Student: The target is a zinc ribbon domain-containing protein from Streptomyces.

Target sequence: MTKKPTASTEARDLRALLEAVRDALTLDYGVPDHDERLKERAGLAQVVLRDGLDVPDRIGWNADWLRHKLTAEETEAAERAKNRCRRCHRPFDPADTRHDGQARHRETPWCRWCVDRCHESTDFAHACPVCDPPRGGEAK

Starting minibinder: MSAAQRLYALLRRDQPDFLRFYAKYSGLTEEEAAAEIHRNLEAMGLDWRDASEIIDKNPASVLDPSLN

Computed backbone of the complex, before any changes:
């Protein structure tokens, strides 16, 4: 059975909860799916703040649950990023290299249709990371 | 199957992430966690069939009812 926290424990837990909420709402502008992710994070933060303020014995649990959800969300976002074309943002199969034909496409997070379009393009202003890979000119 | 066993199957299907977290946080197996959640819902007069919706709306609500 969970006991009521002491005042010093409650303060520590409340700080942890506030920091978790701050981190949930601190999503870098320009990450994939930013608006949808921020909306979901705000919903999660609202629920854990309400419960933590209403039931002080659960402040620590709520902080830990929000941290768990943020970690899971970041993992899922990273997996989605692996499987979304960075040019057209549609899902694609990264294992499908048949249209790639070129050794470098497994290094490029573009779907085969965007790669095919880039290879067929006559627009000289169009930059393609497959056709025009970044030059290795850094110190390391 | 008992109601607790049926809740375990429901949570494993519909709330596997929550069940895993709850079990880890509480130092229980997932089956033991489901049994505890079942007891907590019963103590609050809530229907275990609604557990997934309850967890979605307020995940901490399935903890020890003495805190509510």
């Amino acid at each position: 059975m969970t006991k009521k926290p002491t005042a010093s424990t409650e303060a520590r837990d409340l700080r942890a909860l506030l920091e978790a909420v701050r981190d949930a709402l601190t999503l870098d502008y320009g990450v994939p799916d930013h608006d949808e992710r921020l909306k979901e994070r705000a919903g999660l933060a609202q629920v854990v703040l309400r419960d933590g303020l209403d039931v002080p014995d659960r402040i620590g649990w709520n902080a830990d649950w929000l941290r768990h959800k943020l970690t899971a969300e970041e993992t899922e976002a990273a997996e989605r990023a692996k499987n979304r074309c960075r040019r057209c943002h549609r899902p694609f199969d990264p294992a499908d290299t048949r249209h790639d034909g070129q050794a470098r496409h497994r290094e490029t997070p573009w779907c085969r249709w965007c790669v095919d379009r880039c290879h067929e393009s006559t627009d000289f202003a169009h930059a393609c990371p497959v056709c025009d890979p970044p030059r290795g000119g850094e110190a390391k | 199957m008992s109601a607790a066993q049926r809740l375990y199957a429901l949570l494993r299907r519909d709330q596997p992430d929550f069940l895993r977290f709850y079990a880890k946080y509480s130092g229980l197996t997932e089956e033991e966690a489901a049994a505890e959640i079942h007891r907590n819902l019963e103590a609050m007069g809530l229907d275990w069939r609604d557990a997934s919706e309850i967890i979605d709306k307020n995940p901490a609500s399935v903890l020890d009812p003495s805190l509510n």

Every structure here is computed, and every verdict on binding comes from a prediction about the interface rather than a measurement.

For the first step, how do the binder mutations Phe18→Trp, Lys57→Leu and Leu63→Gly affect the thermodynamic favourability of binding?

Tutor: It is predicted to fall sharply, so the starting sequence remains the working design. Binder Phe18 rests against target Trp61 and Trp65, and binder Leu63 against target Arg58 and Trp61, while Lys57 only grazes target Val47. The variant cannot be placed reliably. Tryptophan may crowd one site while glycine empties another, but their effects cannot be separated.

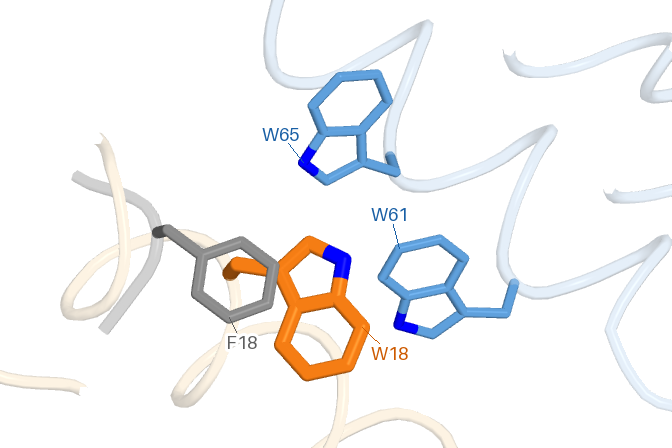
Phe18→Trp beside target Trp61 and Trp65, with the old side chain gray, the new one orange and target residues blue. These views use one predicted model apiece and draw its polar contacts as dashes; some don't hold up in repeat predictions, and the text doesn't count them.

Student: Does the Ala9→Glu, Lys57→Gln variant show enhanced affinity over the working design?

Tutor: No, predicted affinity is comparable, and neither mutation is kept. Binder position 9, in the first helix, makes no lasting target contact either way. Gln57, in the fourth helix, exchanges lysine's brush with target Val47 for a backbone hydrogen bond to target Arg50, without apparent benefit.

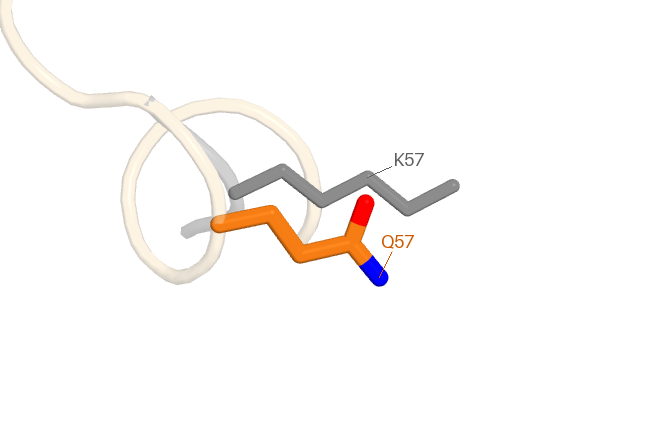
Lys57→Gln, with no target residue near enough to draw.

Student: Are Phe21→Ala, Asp64→Glu and Asn68→His likely to harm binding?

Tutor: Yes, the predicted harm is severe, and we discard them. Phe21, in the binder's second helix, lies against target Trp61, Asp64, Trp65 and His68. In the binder's final loop, Asp64 skims target Arg58 and Asn68 hydrogen-bonds to it. No dependable complex emerges. Losing such a well-surrounded ring is a plausible cause, though the loop mutations may contribute.

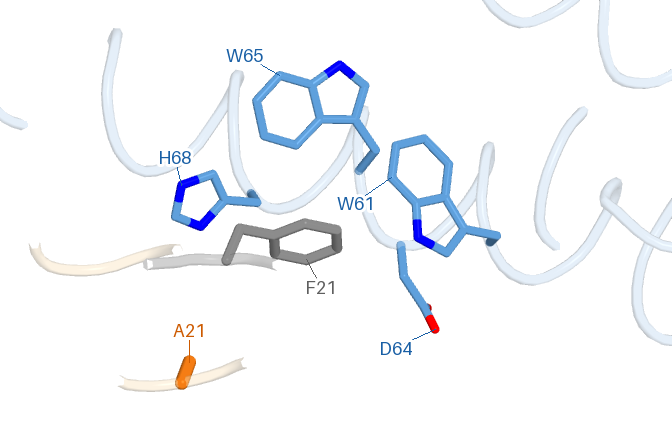
Phe21→Ala overlaid on the earlier pose, with target Trp61, Asp64, Trp65 and His68.

Student: How would you describe the impact of Asp17→Asn, Leu63→Val and Asp64→Glu?

Tutor: Strongly negative, the model suggests, so the working design stands. Binder Asp17 touches and hydrogen-bonds to target His68 and forms a salt bridge with target Lys69. Asparagine lacks the charge for that bridge, and valine has less reach than leucine toward target Arg58 and Trp61. With the variant's position uncertain, these remain possible explanations.

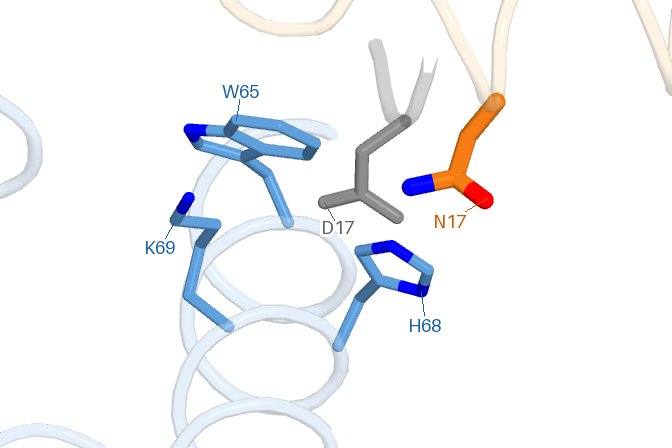
Asp17→Asn overlaid on the earlier pose, with target Trp65, His68 and Lys69.

Student: If Lys57→Met and Pro59→Ile were made, would binding suffer?

Tutor: Yes, it is expected to suffer, and we leave both behind. Pro59, in the binder's loop, nestles against target Val47, Trp61 and Trp65, whereas Lys57 is marginal. The variant has no trustworthy placement. Isoleucine is also hydrophobic, but it lacks the ring that restrains proline's backbone, which may matter here.

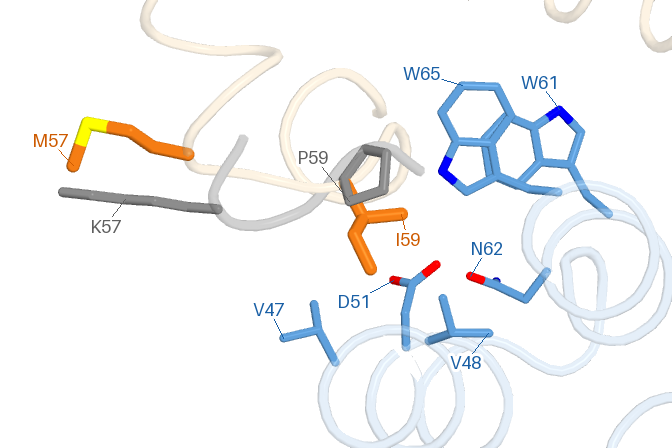
Pro59→Ile and Lys57→Met, with target residues including Val47, Trp61 and Trp65.

Student: If Phe21→Glu, Tyr25→Val and Leu63→Asn were the only differences from the working design, would binding remain the same?

Tutor: No, predicted binding decreases, so they are dropped. All three original side chains touch target Trp61, and binder Tyr25 also lies against target Asp64. The new contacts are unresolved, but smaller or more polar replacements would presumably cover that tryptophan poorly.

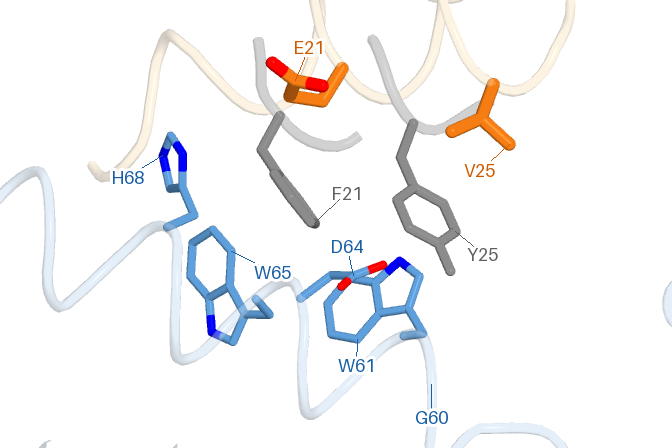
Phe21→Glu and Tyr25→Val overlaid on the earlier pose, with target residues including Trp61, Asp64 and Trp65.

Student: How does Lys57→Trp alone affect the favourability of binding?

Tutor: It goes up in the prediction, and this becomes the working design. Where lysine grazed target Val47, Trp57 makes a backbone hydrogen bond to target Arg50. Next door, binder Asn58 now touches and hydrogen-bonds to target Asp51. Gln57 also bonded to Arg50 without a gain, so the benefit may come from how the neighbouring loop settles.

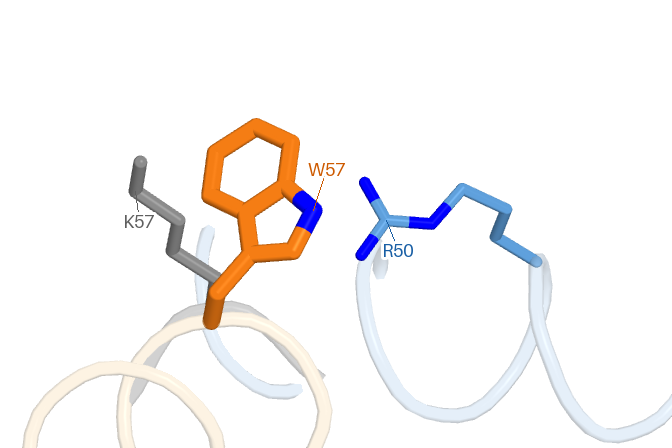
Lys57→Trp beside target Arg50.

Student: Does adding Leu63→Met and Asn68→Asp enhance affinity?

Tutor: No, computed affinity is diminished, and we retain Leu63 and Asn68. Binder Met63 still touches target Trp61 but loses target Arg58. Asp68 loses asparagine's hydrogen bond to that arginine, despite its complementary charge. Binder Leu67 gains contact with target Val55 and Arg58, apparently too little to compensate.

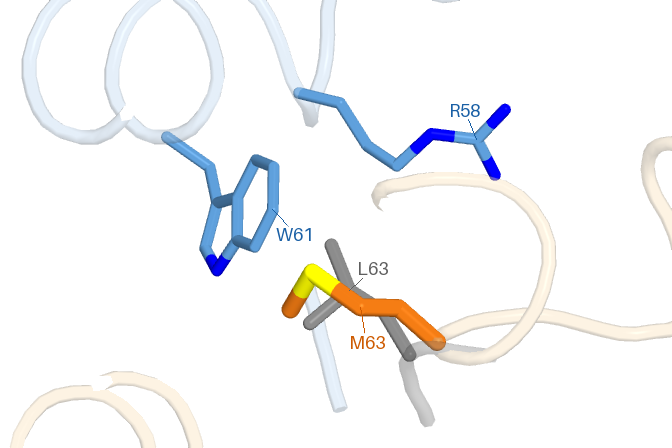
Leu63→Met beside target Arg58 and Trp61.

Student: Are Phe21→Ile, Leu63→Glu and Leu67→Glu likely to be harmful?

Tutor: Yes, very harmful by prediction, so none carries forward. The model cannot settle on a bound arrangement. Isoleucine lacks the flat face that binder Phe21 offers the target's aromatic residues, and Glu63 would bring charge beside target Trp61. Binder Leu67 had only faint contact with target Met1, Val55, Asp57 and Arg58, so its part is unclear.

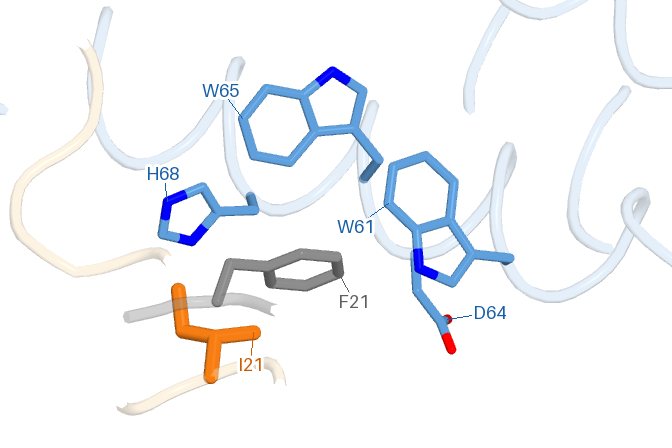
Phe21→Ile overlaid on the earlier pose, with target Trp61, Asp64, Trp65 and His68.

Student: What is the impact of Tyr25→Ala, Ser61→Asp and Leu63→Glu?

Tutor: Most likely a large loss of predicted binding, leaving the working design unchanged. Binder Tyr25 now hydrogen-bonds to the backbone of target Trp61, besides touching it and target Asp64. Alanine cannot supply that bond. Binder Ser61 and Leu63 lie near target Arg58, yet making them acidic yields no credible complex in this combination.

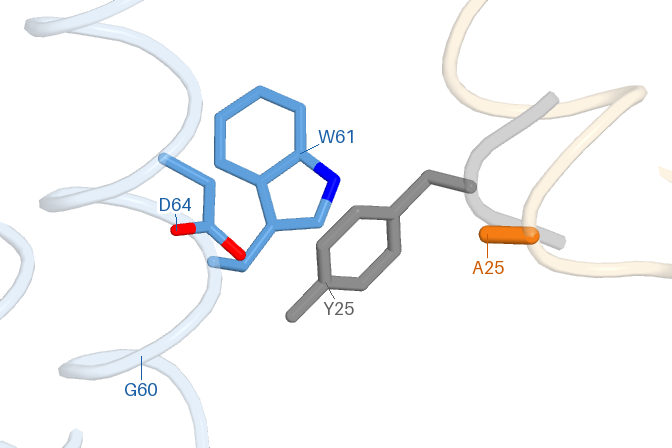
Tyr25→Ala overlaid on the earlier pose, with target Gly60, Trp61 and Asp64.

Student: Would binding suffer with Trp57→Gln and Leu63→Phe?

Tutor: Yes, it is predicted to suffer badly, and both are rejected. Trp57 had its backbone bond to target Arg50, and Leu63 fitted against target Arg58 and Trp61. The variant's placement is unreliable. Glutamine was tolerated earlier, so I suspect the bulkier, stiffer phenylalanine, although giving up tryptophan may add to the loss.

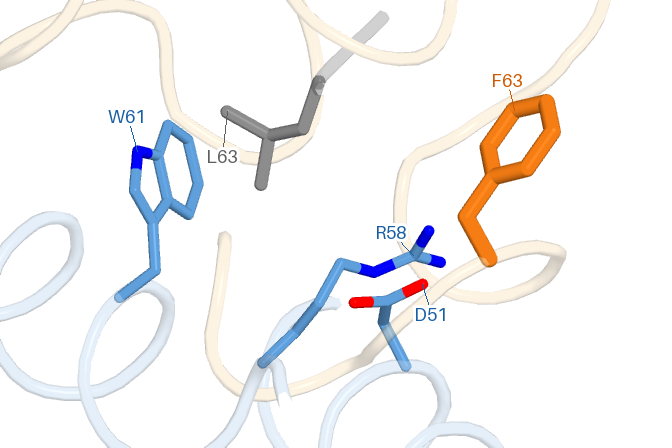
Leu63→Phe overlaid on the earlier pose, with target Asp51, Arg58 and Trp61.

Student: Would binding stay the same with Phe21→His, Asn58→Tyr and Asn68→Gln?

Tutor: No, the model expects a steep decrease, so we keep the working design. Histidine is a smaller, more polar ring for the site around target Trp61 and Trp65. The other mutations replace the binder asparagines that hydrogen-bond to target Asp51 and Arg58. Any of these could explain why no convincing complex forms.

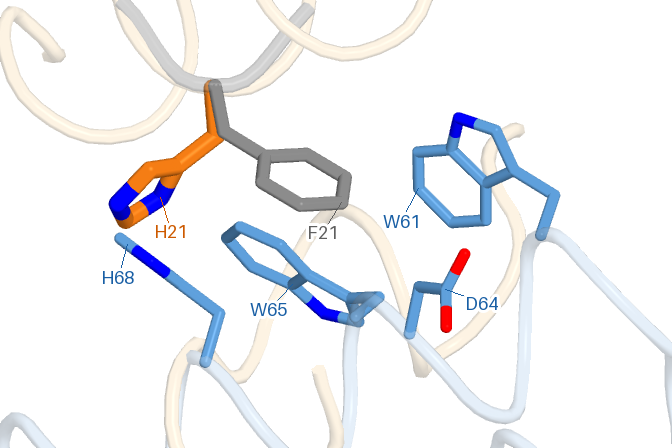
Phe21→His overlaid on the earlier pose, with target Trp61, Asp64, Trp65 and His68.

Student: What happens to the favourability of binding with Phe18→Ile and Pro59→Tyr?

Tutor: Its predicted value goes far down, and neither is adopted. Binder Phe18 and Pro59 both meet target Trp61 and Trp65. The mutations remove an aromatic ring from the helix and put a large one in the loop, leaving the binding geometry unresolved. Shape probably matters here as well as hydrophobicity.

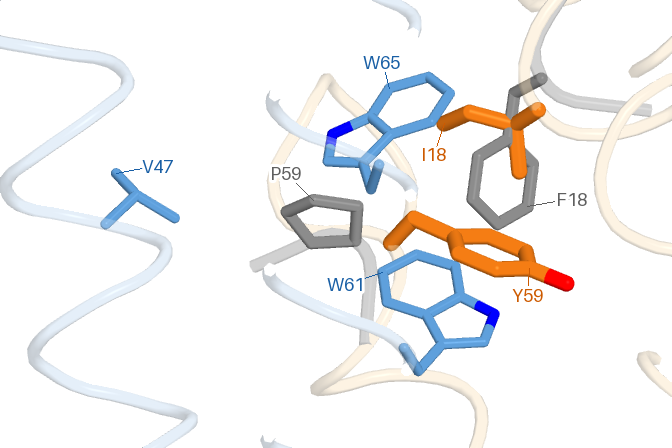
Pro59→Tyr and Phe18→Ile overlaid on the earlier pose, with target Val47, Trp61 and Trp65.

Student: Does the Ala3→Gly, Tyr25→Arg, Trp57→Arg variant show enhanced affinity?

Tutor: Yes, predicted affinity is enhanced, and all three enter the working design. Binder Arg25 loses tyrosine's hydrogen bond but still lies against target Trp61 and Asp64, adding a salt bridge to the latter. Its long chain and charged tip suit that pair, a plausible but unisolated source of the gain. Arg57 loses the backbone bond and only skims target Val47 and Arg50. Position 3 has no stable target contact before or after.

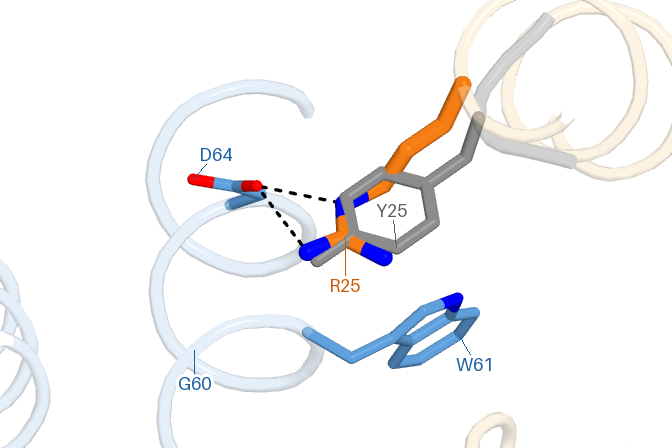
Tyr25→Arg beside target Gly60, Trp61 and Asp64.

Student: Are Phe21→Trp and Ser66→Asp likely to hurt binding?

Tutor: Yes, they are predicted to hurt, so we pass over them. Binder Trp21 keeps phenylalanine's partners, target Trp61, Asp64, Trp65 and His68. Asp66 loses serine's light touch on target Met1 and Lys3. These modest contact changes do not clearly explain the decline.

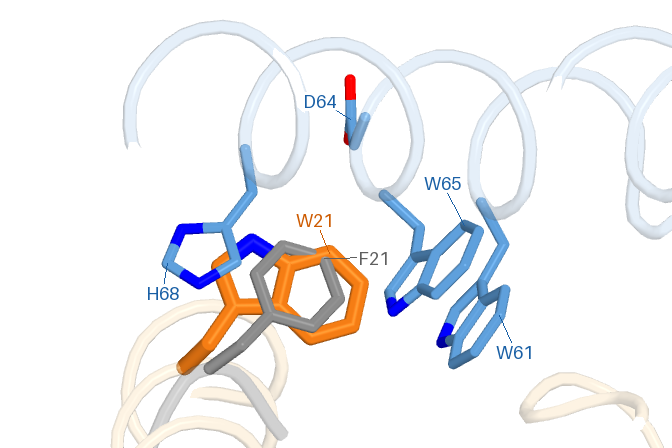
Phe21→Trp beside target Trp61, Asp64, Trp65 and His68.

Student: How would you describe the impact of Phe21→Glu, Arg57→Trp and Ala60→Ser?

Tutor: Heavily negative in the prediction, and they are set aside. The binder adopts a different pose. Glu21 leaves the aromatic site for a salt bridge with target Arg50, unfavourably close to target Asp51. Trp57 moves from the edge of target Val47 and Arg50 to target Lys3. Binder Ala60 had touched target Arg58 and Trp61, whereas Ser60 touches and hydrogen-bonds to target Asp64. The new polar contacts apparently cannot replace the original fit.

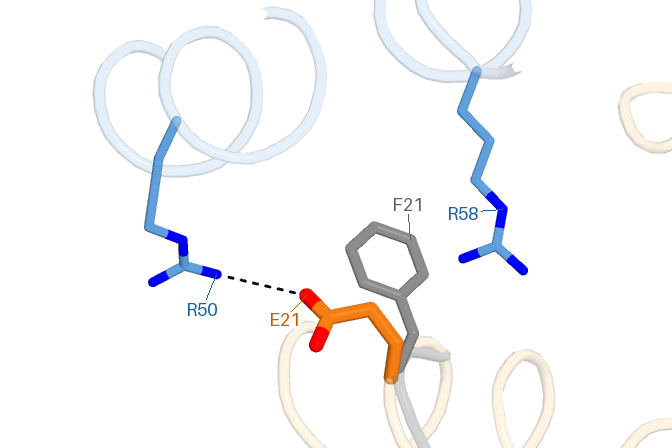
Phe21→Glu with the old binder overlaid on the new pose, beside target Arg50 and Arg58.

Student: If Arg57→Met and Ser61→Ala were made, would binding suffer?

Tutor: No, modelled binding improves, and both join the working design. Met57 brushes target Val47 and Arg50 just as arginine did, and Ala61 gives up serine's slight contact with target Arg58. The contacts do not explain the gain. Removing positive charge near Arg50 might help, but that is conjecture.

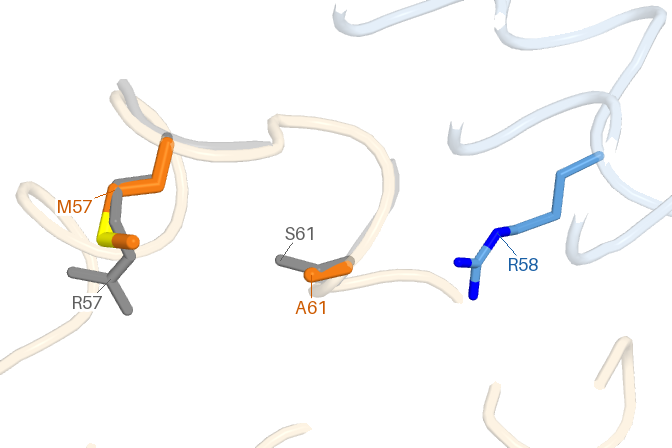
Arg57→Met and Ser61→Ala, with target Arg58.

Student: With Asn58→Asp, Pro59→His and Ala60→Phe as the only differences, would binding remain the same?

Tutor: No, it is expected to drop greatly, so the working design stays. Asp58 would put a negative charge by target Asp51, the asparagine's hydrogen-bond partner. Binder Pro59 sits against target Trp61 and Trp65, and Ala60 against target Arg58 and Trp61, where larger rings may not fit. No reliable pose is available to distinguish repulsion from crowding.

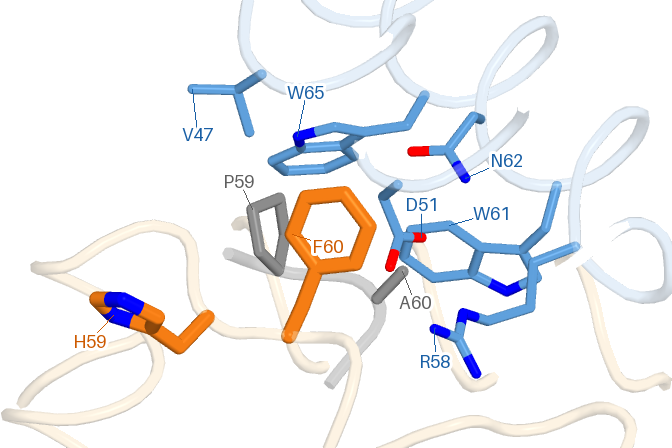
Ala60→Phe and Pro59→His, with target residues including Asp51, Arg58, Trp61 and Trp65.

Student: Which design comes out best overall?

Tutor: The one carrying Ala3→Gly, Tyr25→Arg, Lys57→Met and Ser61→Ala. Its predicted binding is far better than the start's, and its interface is modelled with confidence.

Final sequence: MSGAQRLYALLRRDQPDFLRFYAKRSGLTEEEAAAEIHRNLEAMGLDWRDASEIIDMNPAAVLDPSLN

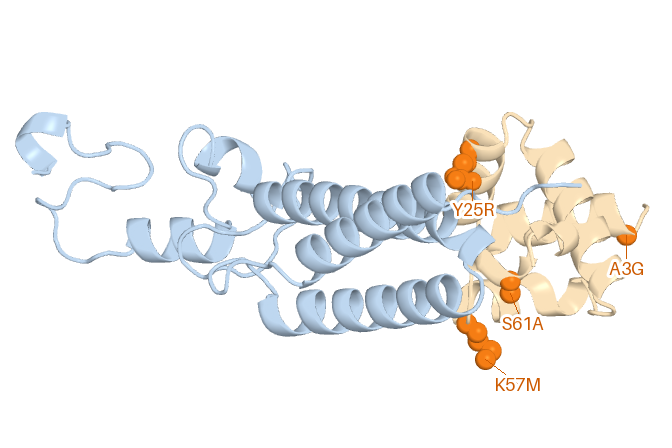
The final complex, with the target pale blue, the binder pale orange and side chains that differ from the start as orange spheres.

Student: What does this target want from a binder?

Tutor: The predictions favor close nonpolar cover for target Trp61 and Trp65. The binder's second helix supplies Phe18 and Phe21, and its loop supplies compact Pro59, small Ala60 and aliphatic Leu63, the last two also meeting target Arg58.

Around that core, they favor matched polar partners: binder Asp17 for target His68, Arg25 for target Asp64, Asn58 for target Asp51 and Asn68 for target Arg58. Binder Ser66 and Leu67 add contact with target Met1 and Lys3. Position 57 is more permissive, with tryptophan, arginine and methionine each appearing in an improved design.

They disfavor shrinking or charging the nonpolar core, putting bulky rings in the close-fitting loop, and bringing acidic side chains near target Asp51. Every variant altering binder position 18, 21, 59, 60 or 63 has weaker predicted binding. Those mutations always come with others, however, so the case for preserving the core as a whole is stronger than the case for any single residue.